The starting design is an antibody Fv modelled against small ribosomal subunit protein uS9.

Target: MAISYQLKSPAFRGLGRRKSSVARVILLKGSGKFTINKREAKEYLKSDIYIKDALQPFDLTQTNNTFDIRVTVRGGGLAGQAGAIRLGIARALLEISADYRSVLKEAKMLTRNTKVKERKKPGLRKARKARQFSKR

Starting design: VH: EVQLVESGGGVVQPGRSLRLSCAASEFSSSYSYLHWVRQAPGKGLEWVALIHQKYGLKYYADSVKGRFTISRDNSKNTLYLQMNSLRAEDTAVYYCARMRMGFYGLGKASDVWGQGTTVTVSS VL: EIVMTQSPAFMSATPGDKVNISCKASQDIINRLNWYQQKPGEAAIFIIQEANKLAPGISPRFSGSGYGTDFTLTINNIESEDAAYYFCLQRTPKSWTFGGGTKVEIK

Folding the sequences together gives this model.
């Protein structure tokens, strides 16, 4: 009986955290298949809002449909998991080119905002939002 | 689909300024780029500038960096191109456009252009 | 800056022909390439995104191929209405570049 081997494409990996969610992301050369915990991503996340949130790094790097995405995620709710996946994807993309790093940095896709800081906040109030940038 | 109409073109002297506007029938999408393309008489297409609709990140062709500014007003569905320190080589028809990336079942790819507005820079 | 070299600059074709237009990038752009059709005096029309994805409403006589640096637009069974300029556009995240264009005439 012949044993068949599948040659694995180069893979890029990233770990993302958001609140109590942790995501391990693997990007493989492919056509945009997206699986989370061995389920199709739309089935897992339920909502296009969460899928759009998670996939933002690909929009910014213009690498739409270039990679298959495999995710193992644990903890938290679906919103936190989508954010953890987003950070994991952004970190996996970091290994590829300087163009990706700079765009992702400018869009603040590489920071894990663990939360509120002391100075004030421009948290998210009605008219203002968002900002932030946290450090490490 | 979205419709785009440019305005604000005209004849101006070198060194002067002009602001182009692009009215859109709708603007919202997290997977879209608004951009300007120009075409000098008898020449090919030249990309000028883009703005990422969601993040507001702006990028420019080297030929216009420091002189042109792209911006938008989402409440008015309007894209702008402020052109300062105009030169003869800026003479062209200017098209505004909205590019949308098709992505994982979240919409169809498109790049919709307006009809163009003419800018002539001459003494 | 990424340079896009299109060839040929001009071609003449007979109705029914299969036509290929080449676009070559000075750097690897993966699949980040669009194709456009422009008739004189008009705005360009988007025909292909991501090298090979046909735009909605565009005839399936058009197809695209390529990855990395070498890309081709193919027009099968060319018709008189296909006479136009054709441009490729590369899309890296911070800078986009058009090719020089290919004028296609139909005899």
């Amino acid at each position: 009986m012949a044993i068949s081997y599948q040659l694995k494409s180069p893979a890029f990996r990233g770990l993302g955290r958001r609140k109590s969610s942790v995501a391990r992301v693997i990007l493989l050369k492919g056509s945009g298949k997206f699986t989370i915990n061995k389920r199709e991503a739309k089935e897992y996340l339920k909502s296009d809002i969460y899928i759009k949130d998670a996939l933002q790094p690909f929009d910014l790097t213009q690498t739409n449909n270039t990679f298959d995405i495999r995710v193992t995620v644990r903890g938290g709710g679906l919103a936190g998991q989508a954010g953890a996946i987003r950070l994991g994807i952004a970190r996996a993309l970091l290994e590829i080119s300087a163009d990706y790093r700079s765009v992702l940095k400018e869009a603040k896709m590489l920071t894990r905002n663990t939360k509120v800081k002391e100075r004030k906040k421009p948290g998210l109030r009605k008219a203002r939002k968002a900002r932030q940038f946290s450090k490490r | 689909e979205v419709q785009l109409v440019e305005s604000g073109g005209g004849v101006v002297q070198p060194g002067r300024s002009l602001r182009l506007s692009c009215a859109a029938s709708e603007f919202s999408s997290s997977y879209s780029y608004l951009h300007w393309v120009r075409q000098a008489p008898g020449k090919g297409l030249e990309w000028v500038a883009l703005i990422h609709q969601k993040y507001g990140l702006k990028y420019y062709a080297d030929s216009v960096k420091g002189r042109f500014t792209i911006s938008r007003d989402n409440s008015k569905n309007t894209l702008y191109l402020q052109m300062n320190s105009l030169r003869a080589e800026d003479t062209a028809v200017y098209y505004c456009a909205r590019m949308r990336m098709g992505f994982y079942g979240l919409g169809k790819a498109s790049d919709v252009w307006g009809q163009g507005t003419t800018v002539t820079v001459s003494s | 800056e990424i340079v896009m070299t299109q060839s040929p600059a001009f071609m003449s074709a007979t109705p029914g022909d299969k036509v290929n237009i080449s676009c070559k990038a000075s750097q690897d752009i993966i699949n980040r390439l669009n194709w456009y059709q422009q008739k004189p005096g008009e705005a360009a029309i988007f025909i292909i995104q991501e090298a090979n994805k046909l735009a909605p409403g565009i005839s399936p006589r058009f197809s695209g191929s390529g990855y990395g640096t070498d890309f081709t637009l193919t027009i099968n069974n060319i018709e008189s209405e296909d006479a136009a300029y054709y441009f490729c556009l590369q899309r890296t995240p911070k800078s986009w570049t058009f090719g020089g264009g290919t004028k296609v005439e139909i005899k």

Binder residues are labelled heavy or light and numbered sequentially along each chain; all others are the target's. The heavy loops lie along the helix running from Asp48 to Thr61, the light CDR3 meets the helix carrying Val103, and both chains surround Gln62 in the loop between. All structures and binding effects here come from computed models, with nothing measured. Each mutant is compared with the parent, the best design so far.

## Heavy 31

Q: Would glutamate in place of heavy Tyr31 be predicted to change binding?

A: No, essentially not, so the parent stays. The tyrosine lies against Lys52 and Asp59 and hydrogen-bonds to the Lys52 backbone. Glutamate keeps only the contact with Lys52, while light Arg32 gains a hydrogen bond to Tyr100. The ring appears dispensable.

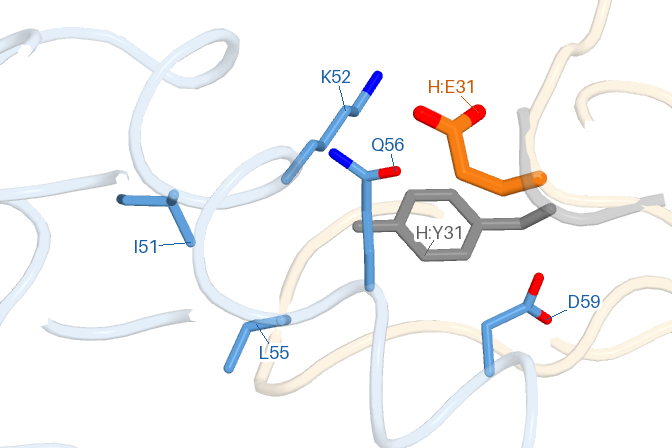
Glutamate in place of heavy Tyr31 near Lys52 and Asp59, with the old side chain gray, the new one orange and target residues blue. Here and below, any dashes link polar atoms that lie close in one sampled model; a bond that most other predictions lack is treated as absent in the text.

## Heavy 31 and 33

Q: Is the mutant with phenylalanine in place of heavy Tyr31 and aspartate in place of heavy Tyr33 predicted to bind worse?

A: No, it is equivalent and is set aside. Phenylalanine preserves the ring's contacts without its hydrogen bond. Aspartate trades a bond to the Asp59 backbone for one to Gln62, which may offset losses such as the bond from heavy His52 to Asp59.

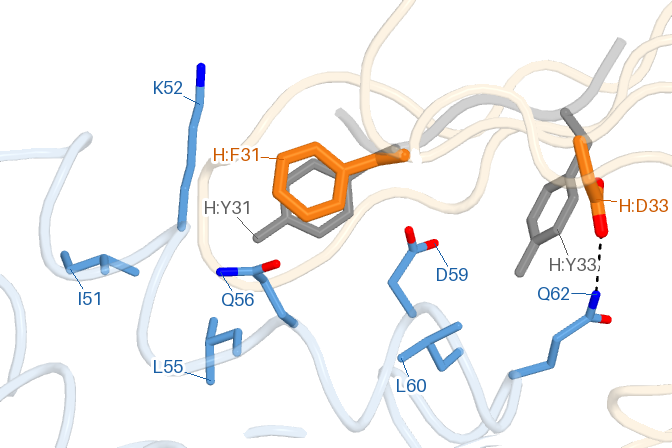
Phenylalanine at heavy 31 and aspartate at heavy 33, with Lys52, Asp59 and Gln62.

## Light 92

Q: Does lysine in place of light Thr92 improve or worsen predicted binding?

A: Neither, and the parent stays. Threonine only grazes Gln62, whereas lysine reaches Asp99 and forms a salt bridge. Light Arg32, however, loses its bond to the Thr61 backbone. Exposed charge pairs often gain little, since water already satisfies both partners.

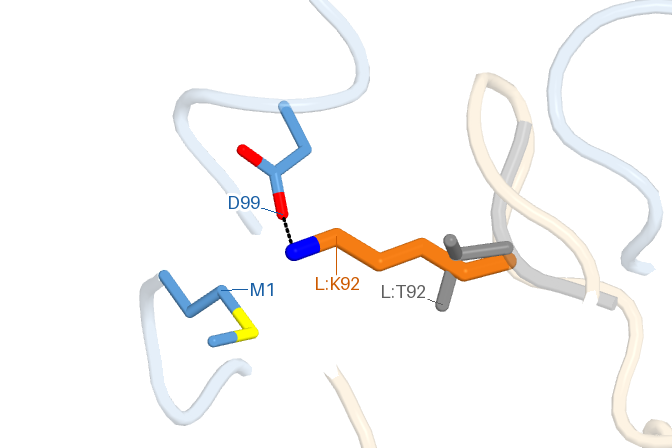
Lysine at light 92, with Asp99.

## Heavy 33 and 59

Q: Would leucines in place of heavy Tyr33 and heavy Tyr59 alter predicted binding?

A: Yes, they weaken it and are dropped. Leucine has no hydroxyl, so the tyrosines' hydrogen bonds to the Asp59 backbone and Glu106 disappear. Heavy His52 and light Arg32 lose bonds too. This polar surface probably needs polar partners, though neither mutation is tested alone.

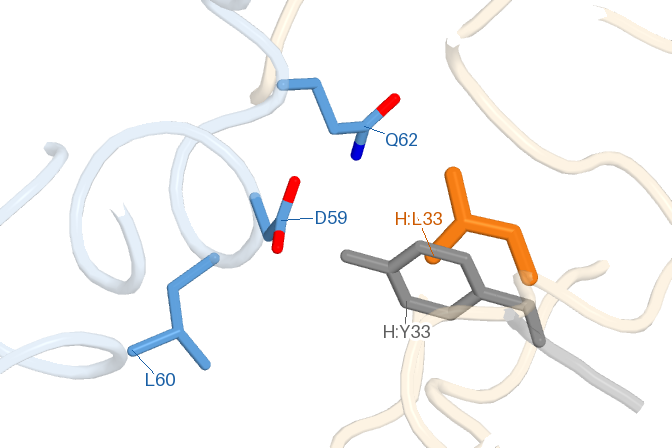
Leucine at heavy 33, with Asp59, Leu60 and Gln62.

## Heavy 104

Q: Is the mutant with tryptophan in place of heavy Tyr104 a worse binder in the model?

A: No, it is comparable, and tyrosine stays. Both rings rest against Gly32 and Phe34. Tryptophan exchanges Leu55 for Glu40 and bonds to the backbone of Gly32 instead of Phe34, suggesting a site with room to adjust.

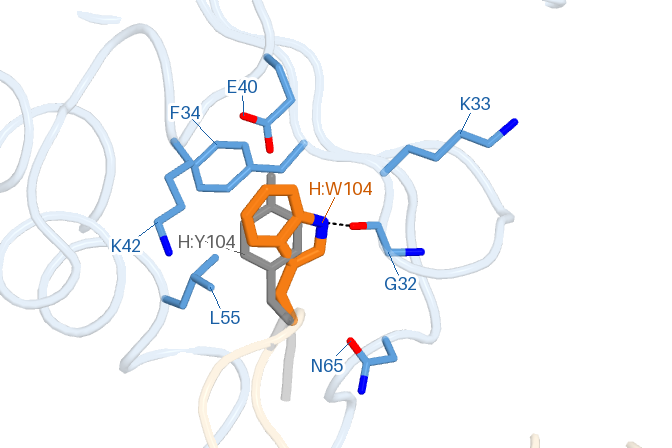
Tryptophan at heavy 104, with Gly32, Phe34, Glu40 and Leu55.

## Heavy 104 again

Q: Can you tell me whether phenylalanine in place of heavy Tyr104 helps or hurts predicted binding?

A: It looks neutral and is not kept. Without the hydroxyl, the bond to Phe34 goes, and the ring settles against Gly32, Leu55 and Ile69. Nonpolar contact seems sufficient here.

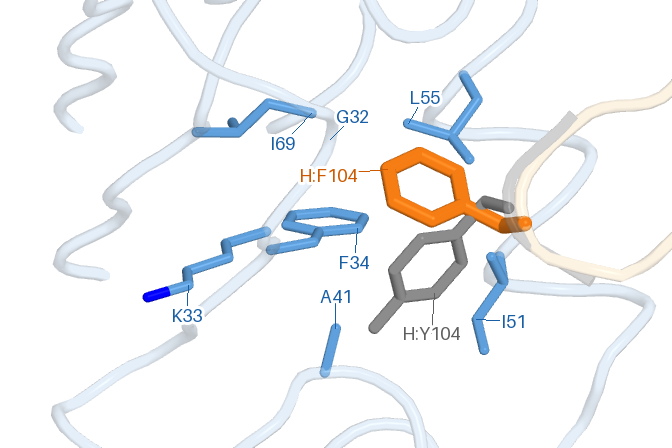
Phenylalanine at heavy 104, with Gly32, Leu55 and Ile69.

## Light 32

Q: Would lysine in place of light Arg32 make a difference to predicted binding?

A: Yes, it strengthens it, and this mutant becomes the parent. Arginine bonds to the Thr61 backbone and leans on Gln62. Lysine bonds to the Gln62 backbone and Thr66 and also touches Thr63, so its slimmer tip may fit this loop better. Heavy Tyr104 also gains a bond to the Lys42 backbone.

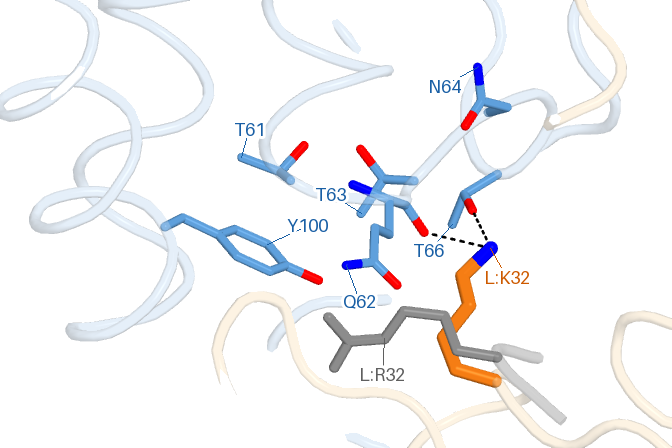
Lysine at light 32, with Thr61, Gln62, Thr63 and Thr66.

## Heavy 31, 55 and 104

Q: Is predicted binding worse with lysine in place of heavy Tyr31, glutamate in place of heavy Tyr55 and phenylalanine in place of heavy Tyr104?

A: Yes, far worse, and the mutant is discarded. The model cannot place it reliably, so its contacts are unknown. Heavy Tyr55 in the parent bonds to Gln56 and covers Leu60, Ala107 and Met109. A charge on that nonpolar patch is a plausible cause, as is lysine near Lys52, but neither is isolated.

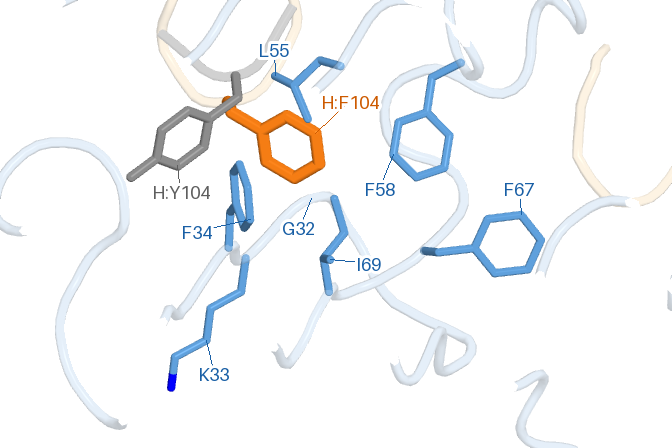
Phenylalanine at heavy 104, with Phe34, Leu55, Phe58 and Ile69.

## Heavy 104 and light 96

Q: Do glycine in place of heavy Tyr104 and leucine in place of light Trp96 improve or worsen predicted binding?

A: They worsen it and are dropped. Glycine gives up the tyrosine's contacts around Phe34, Ile51 and Leu55. Leucine makes no lasting target contact, whereas tryptophan lies against Gln62 and hydrogen-bonds to it. Either loss could be responsible.

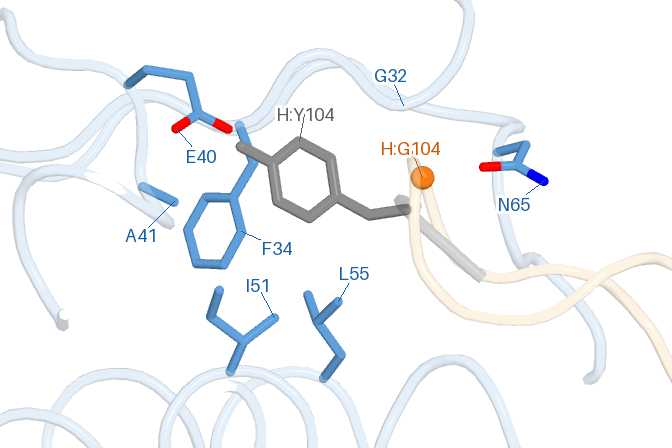
Glycine at heavy 104, with Phe34, Ile51 and Leu55.

## Light 30 and 91

Q: Would valine in place of light Ile30 and lysine in place of light Arg91 shift predicted binding?

A: No, not appreciably, so the parent stays. Valine brushes Thr66 much as isoleucine brushes Tyr100. Lysine loses the arginine's hydrogen bond to Gln62, perhaps offset by a new one between light Tyr67 and Lys29.

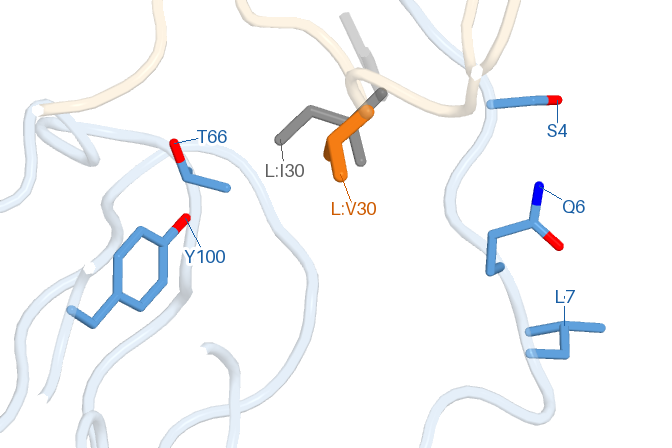
Valine at light 30, with Thr66 and Tyr100.

## Light 92 again

Q: On the present parent, is the mutant with lysine in place of light Thr92 predicted to bind worse?

A: Yes, it is worse and is not kept. Lysine again turns a glancing contact into a salt bridge with Asp99, so the contacts do not explain the decline. The same mutation is neutral alongside light Arg32, suggesting that its background matters.

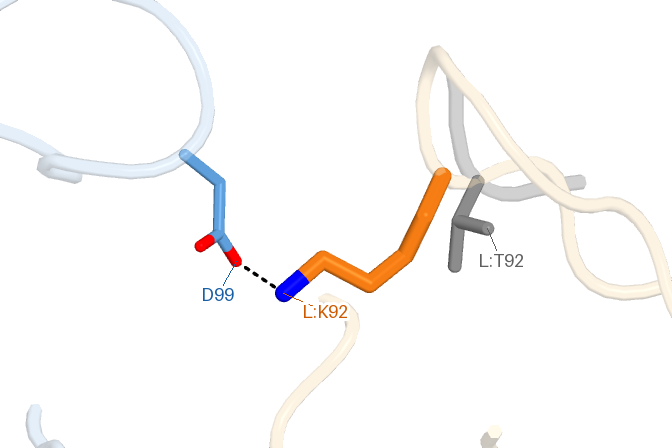
Lysine at light 92, with Asp99.

## Heavy 30, 31 and 106

Q: Is predicted binding helped or harmed by asparagine in place of heavy Ser30, glutamate in place of heavy Tyr31 and isoleucine in place of heavy Leu106?

A: Neither, and the parent stays. Asparagine loses serine's faint contact with Asp59, and glutamate only skims Lys52 and Asp59. Isoleucine, similar to leucine in size and greasiness, preserves the contacts with Asp48, Ile51 and Lys52.

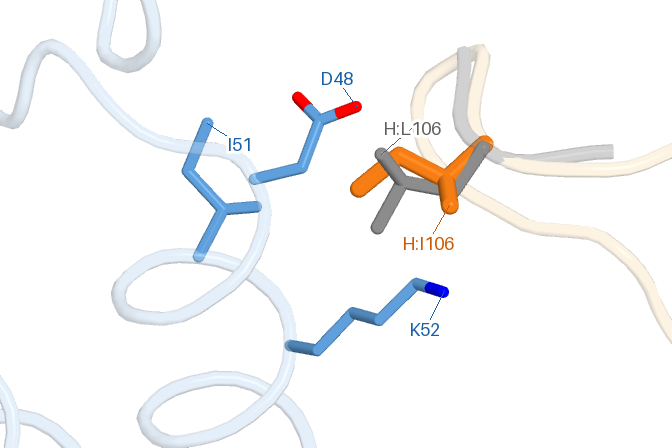
Isoleucine at heavy 106, with Asp48, Ile51 and Lys52.

## Heavy 30 and light 30

Q: Would aspartate in place of heavy Ser30 and leucine in place of light Ile30 change predicted binding?

A: Yes, it becomes stronger, and this is the new parent. Both original residues hardly reach the target. Aspartate now forms a salt bridge with Lys52, leucine rests on Thr66, and neighbouring light Asn31 gains hydrogen bonds to Thr66 and the Asn65 backbone. The pair seems to extend the interface, and the credit cannot be divided.

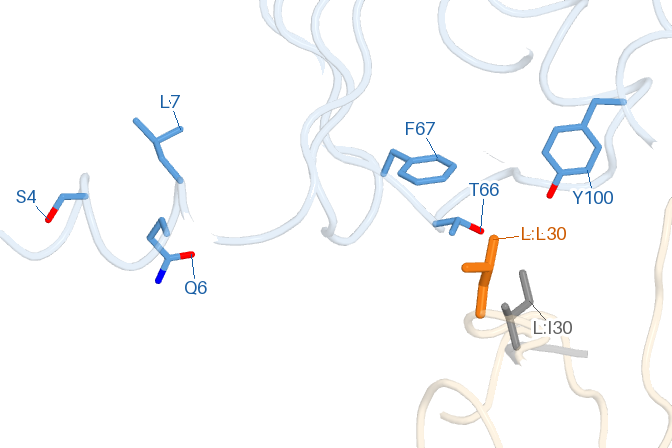
Leucine at light 30, with Thr66 and Tyr100.

## Heavy 102, light 93 and 94

Q: Is the mutant with tyrosine in place of heavy Gly102, glutamine in place of light Pro93 and serine in place of light Lys94 predicted to bind worse?

A: Yes, much worse, and it is discarded. Tyrosine keeps glycine's backbone bond to Asn65 but loses that to Asn64. Glutamine gives up proline's contacts with Thr61 and Val103, and serine lacks lysine's reach to Ser102 and Val103. A looser hold on that helix may contribute, along with the lost bond from heavy Lys54 to Gln56.

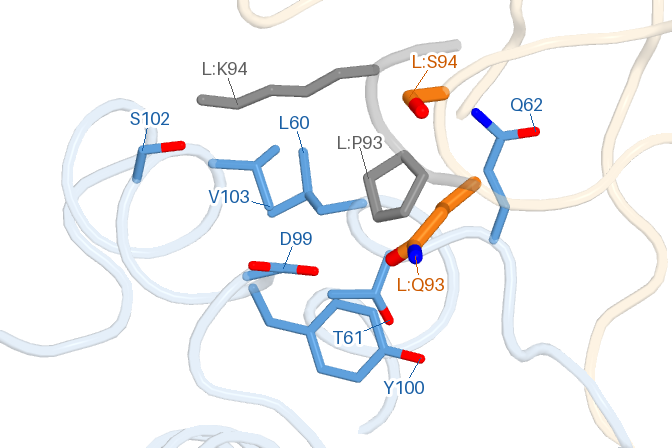
Glutamine at light 93 and serine at light 94, with Thr61, Tyr100, Ser102 and Val103.

## Heavy 106 and light 93

Q: Do methionine in place of heavy Leu106 and tryptophan in place of light Pro93 improve or worsen predicted binding?

A: They worsen it greatly and are dropped. Methionine matches leucine's contacts. Tryptophan still meets Thr61, Tyr100 and Val103 and adds Asp99, but the backbone bond to Gln62 goes, as do heavy-chain bonds to Gln56 and the Asp59 backbone. Its bulk, or the loss of proline's rigidity, may shift the binder, though methionine cannot be ruled out.

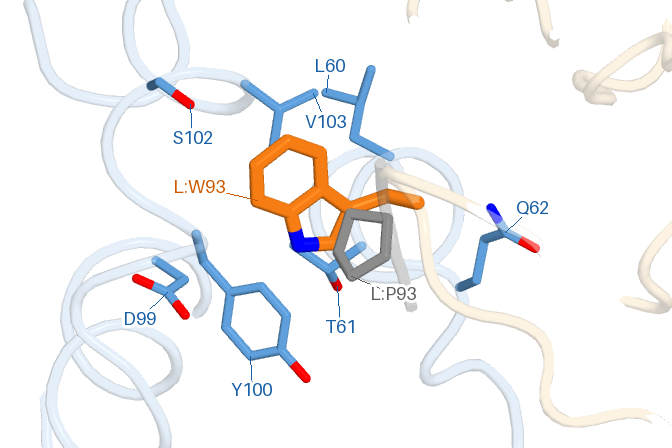
Tryptophan at light 93, with Thr61, Gln62, Asp99, Tyr100 and Val103.

## Heavy 31 and 102, light 32

Q: Would phenylalanine in place of heavy Tyr31, serine in place of heavy Gly102 and isoleucine in place of light Lys32 affect predicted binding?

A: Yes, they strengthen it, and all are carried forward. Phenylalanine retains the contact with Asp59, and serine the backbone bonds to Asn64 and Asn65. Isoleucine surrenders lysine's hydrogen bonds and only brushes the loop, so the contacts do not explain the gain. Serine may steady its own loop, but no mutation is isolated.

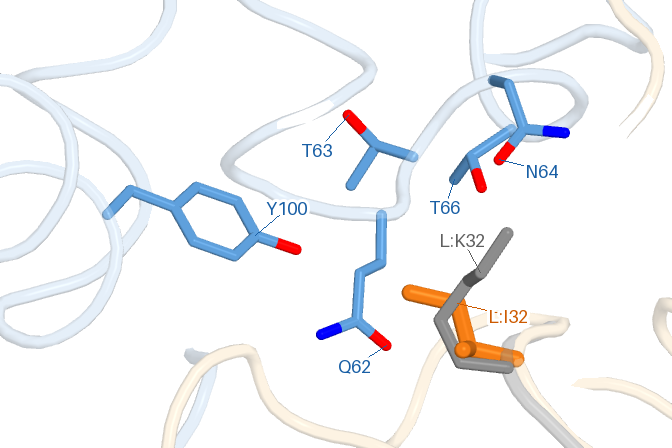
Isoleucine at light 32, with Gln62, Thr63, Asn64 and Thr66.

## Another change at heavy 104

Q: Is the mutant with methionine in place of heavy Tyr104 expected to bind worse?

A: No, it is equivalent, and the parent stays. Tyrosine in this parent simply rests on Phe34 and Ala41, and methionine does the same. Nonpolar bulk appears to serve without a ring.

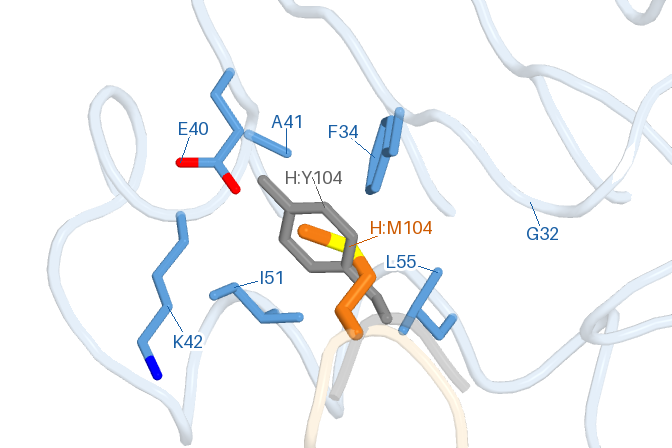
Methionine at heavy 104, with Phe34 and Ala41.

## The resulting design

The best design overall: VH: EVQLVESGGGVVQPGRSLRLSCAASEFSSDFSYLHWVRQAPGKGLEWVALIHQKYGLKYYADSVKGRFTISRDNSKNTLYLQMNSLRAEDTAVYYCARMRMSFYGLGKASDVWGQGTTVTVSS VL: EIVMTQSPAFMSATPGDKVNISCKASQDILNILNWYQQKPGEAAIFIIQEANKLAPGISPRFSGSGYGTDFTLTINNIESEDAAYYFCLQRTPKSWTFGGGTKVEIK

It carries heavy Asp30, Phe31 and Ser102 and light Leu30 and Ile32. Its interface is confidently modelled, and it is predicted to bind far better than the start.

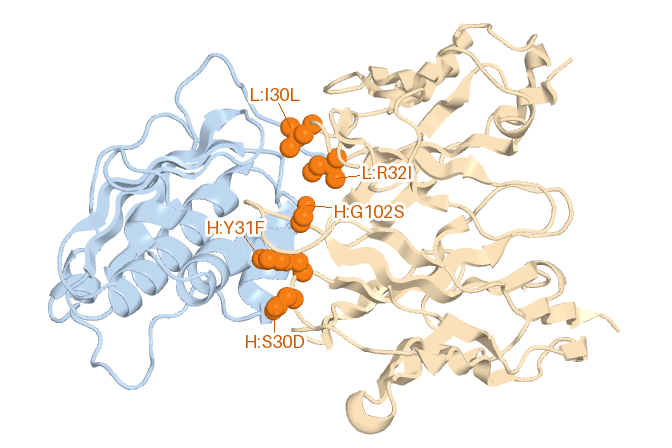
The final complex, with the target pale blue, the binder pale orange and side chains that differ from the start as orange spheres.

## What the target wants

The predictions favor surrounding Gln62 and Asp59 with hydrogen-bonding partners, supplied by heavy Tyr33, heavy His52 and light Trp96. Heavy Tyr55 suits the nonpolar patch at Leu60, Ala107 and Met109, while heavy Tyr59 reaches Glu106. Compact light Pro93 and long light Lys94 hold the Val103 helix. Heavy Phe103 covers Leu55, Phe58 and Ile69, though it is never varied.

At the edges, the predictions favor aspartate at heavy 30 facing Lys52, together with leucine at light 30 against Thr66. Light 32 does better with lysine than arginine, and accepts isoleucine. Heavy 104 tolerates various large, mostly nonpolar side chains, heavy 106 takes leucine or isoleucine, and heavy 31 is permissive.

The predictions disfavor combinations that replace light Pro93, put a charge at heavy 55, swap heavy Tyr33 and heavy Tyr59 for leucines, or shrink heavy 104 and light 96, although individual blame remains uncertain. Lysine at light 92 is best avoided too, since its salt bridge to Asp99 brings no predicted benefit.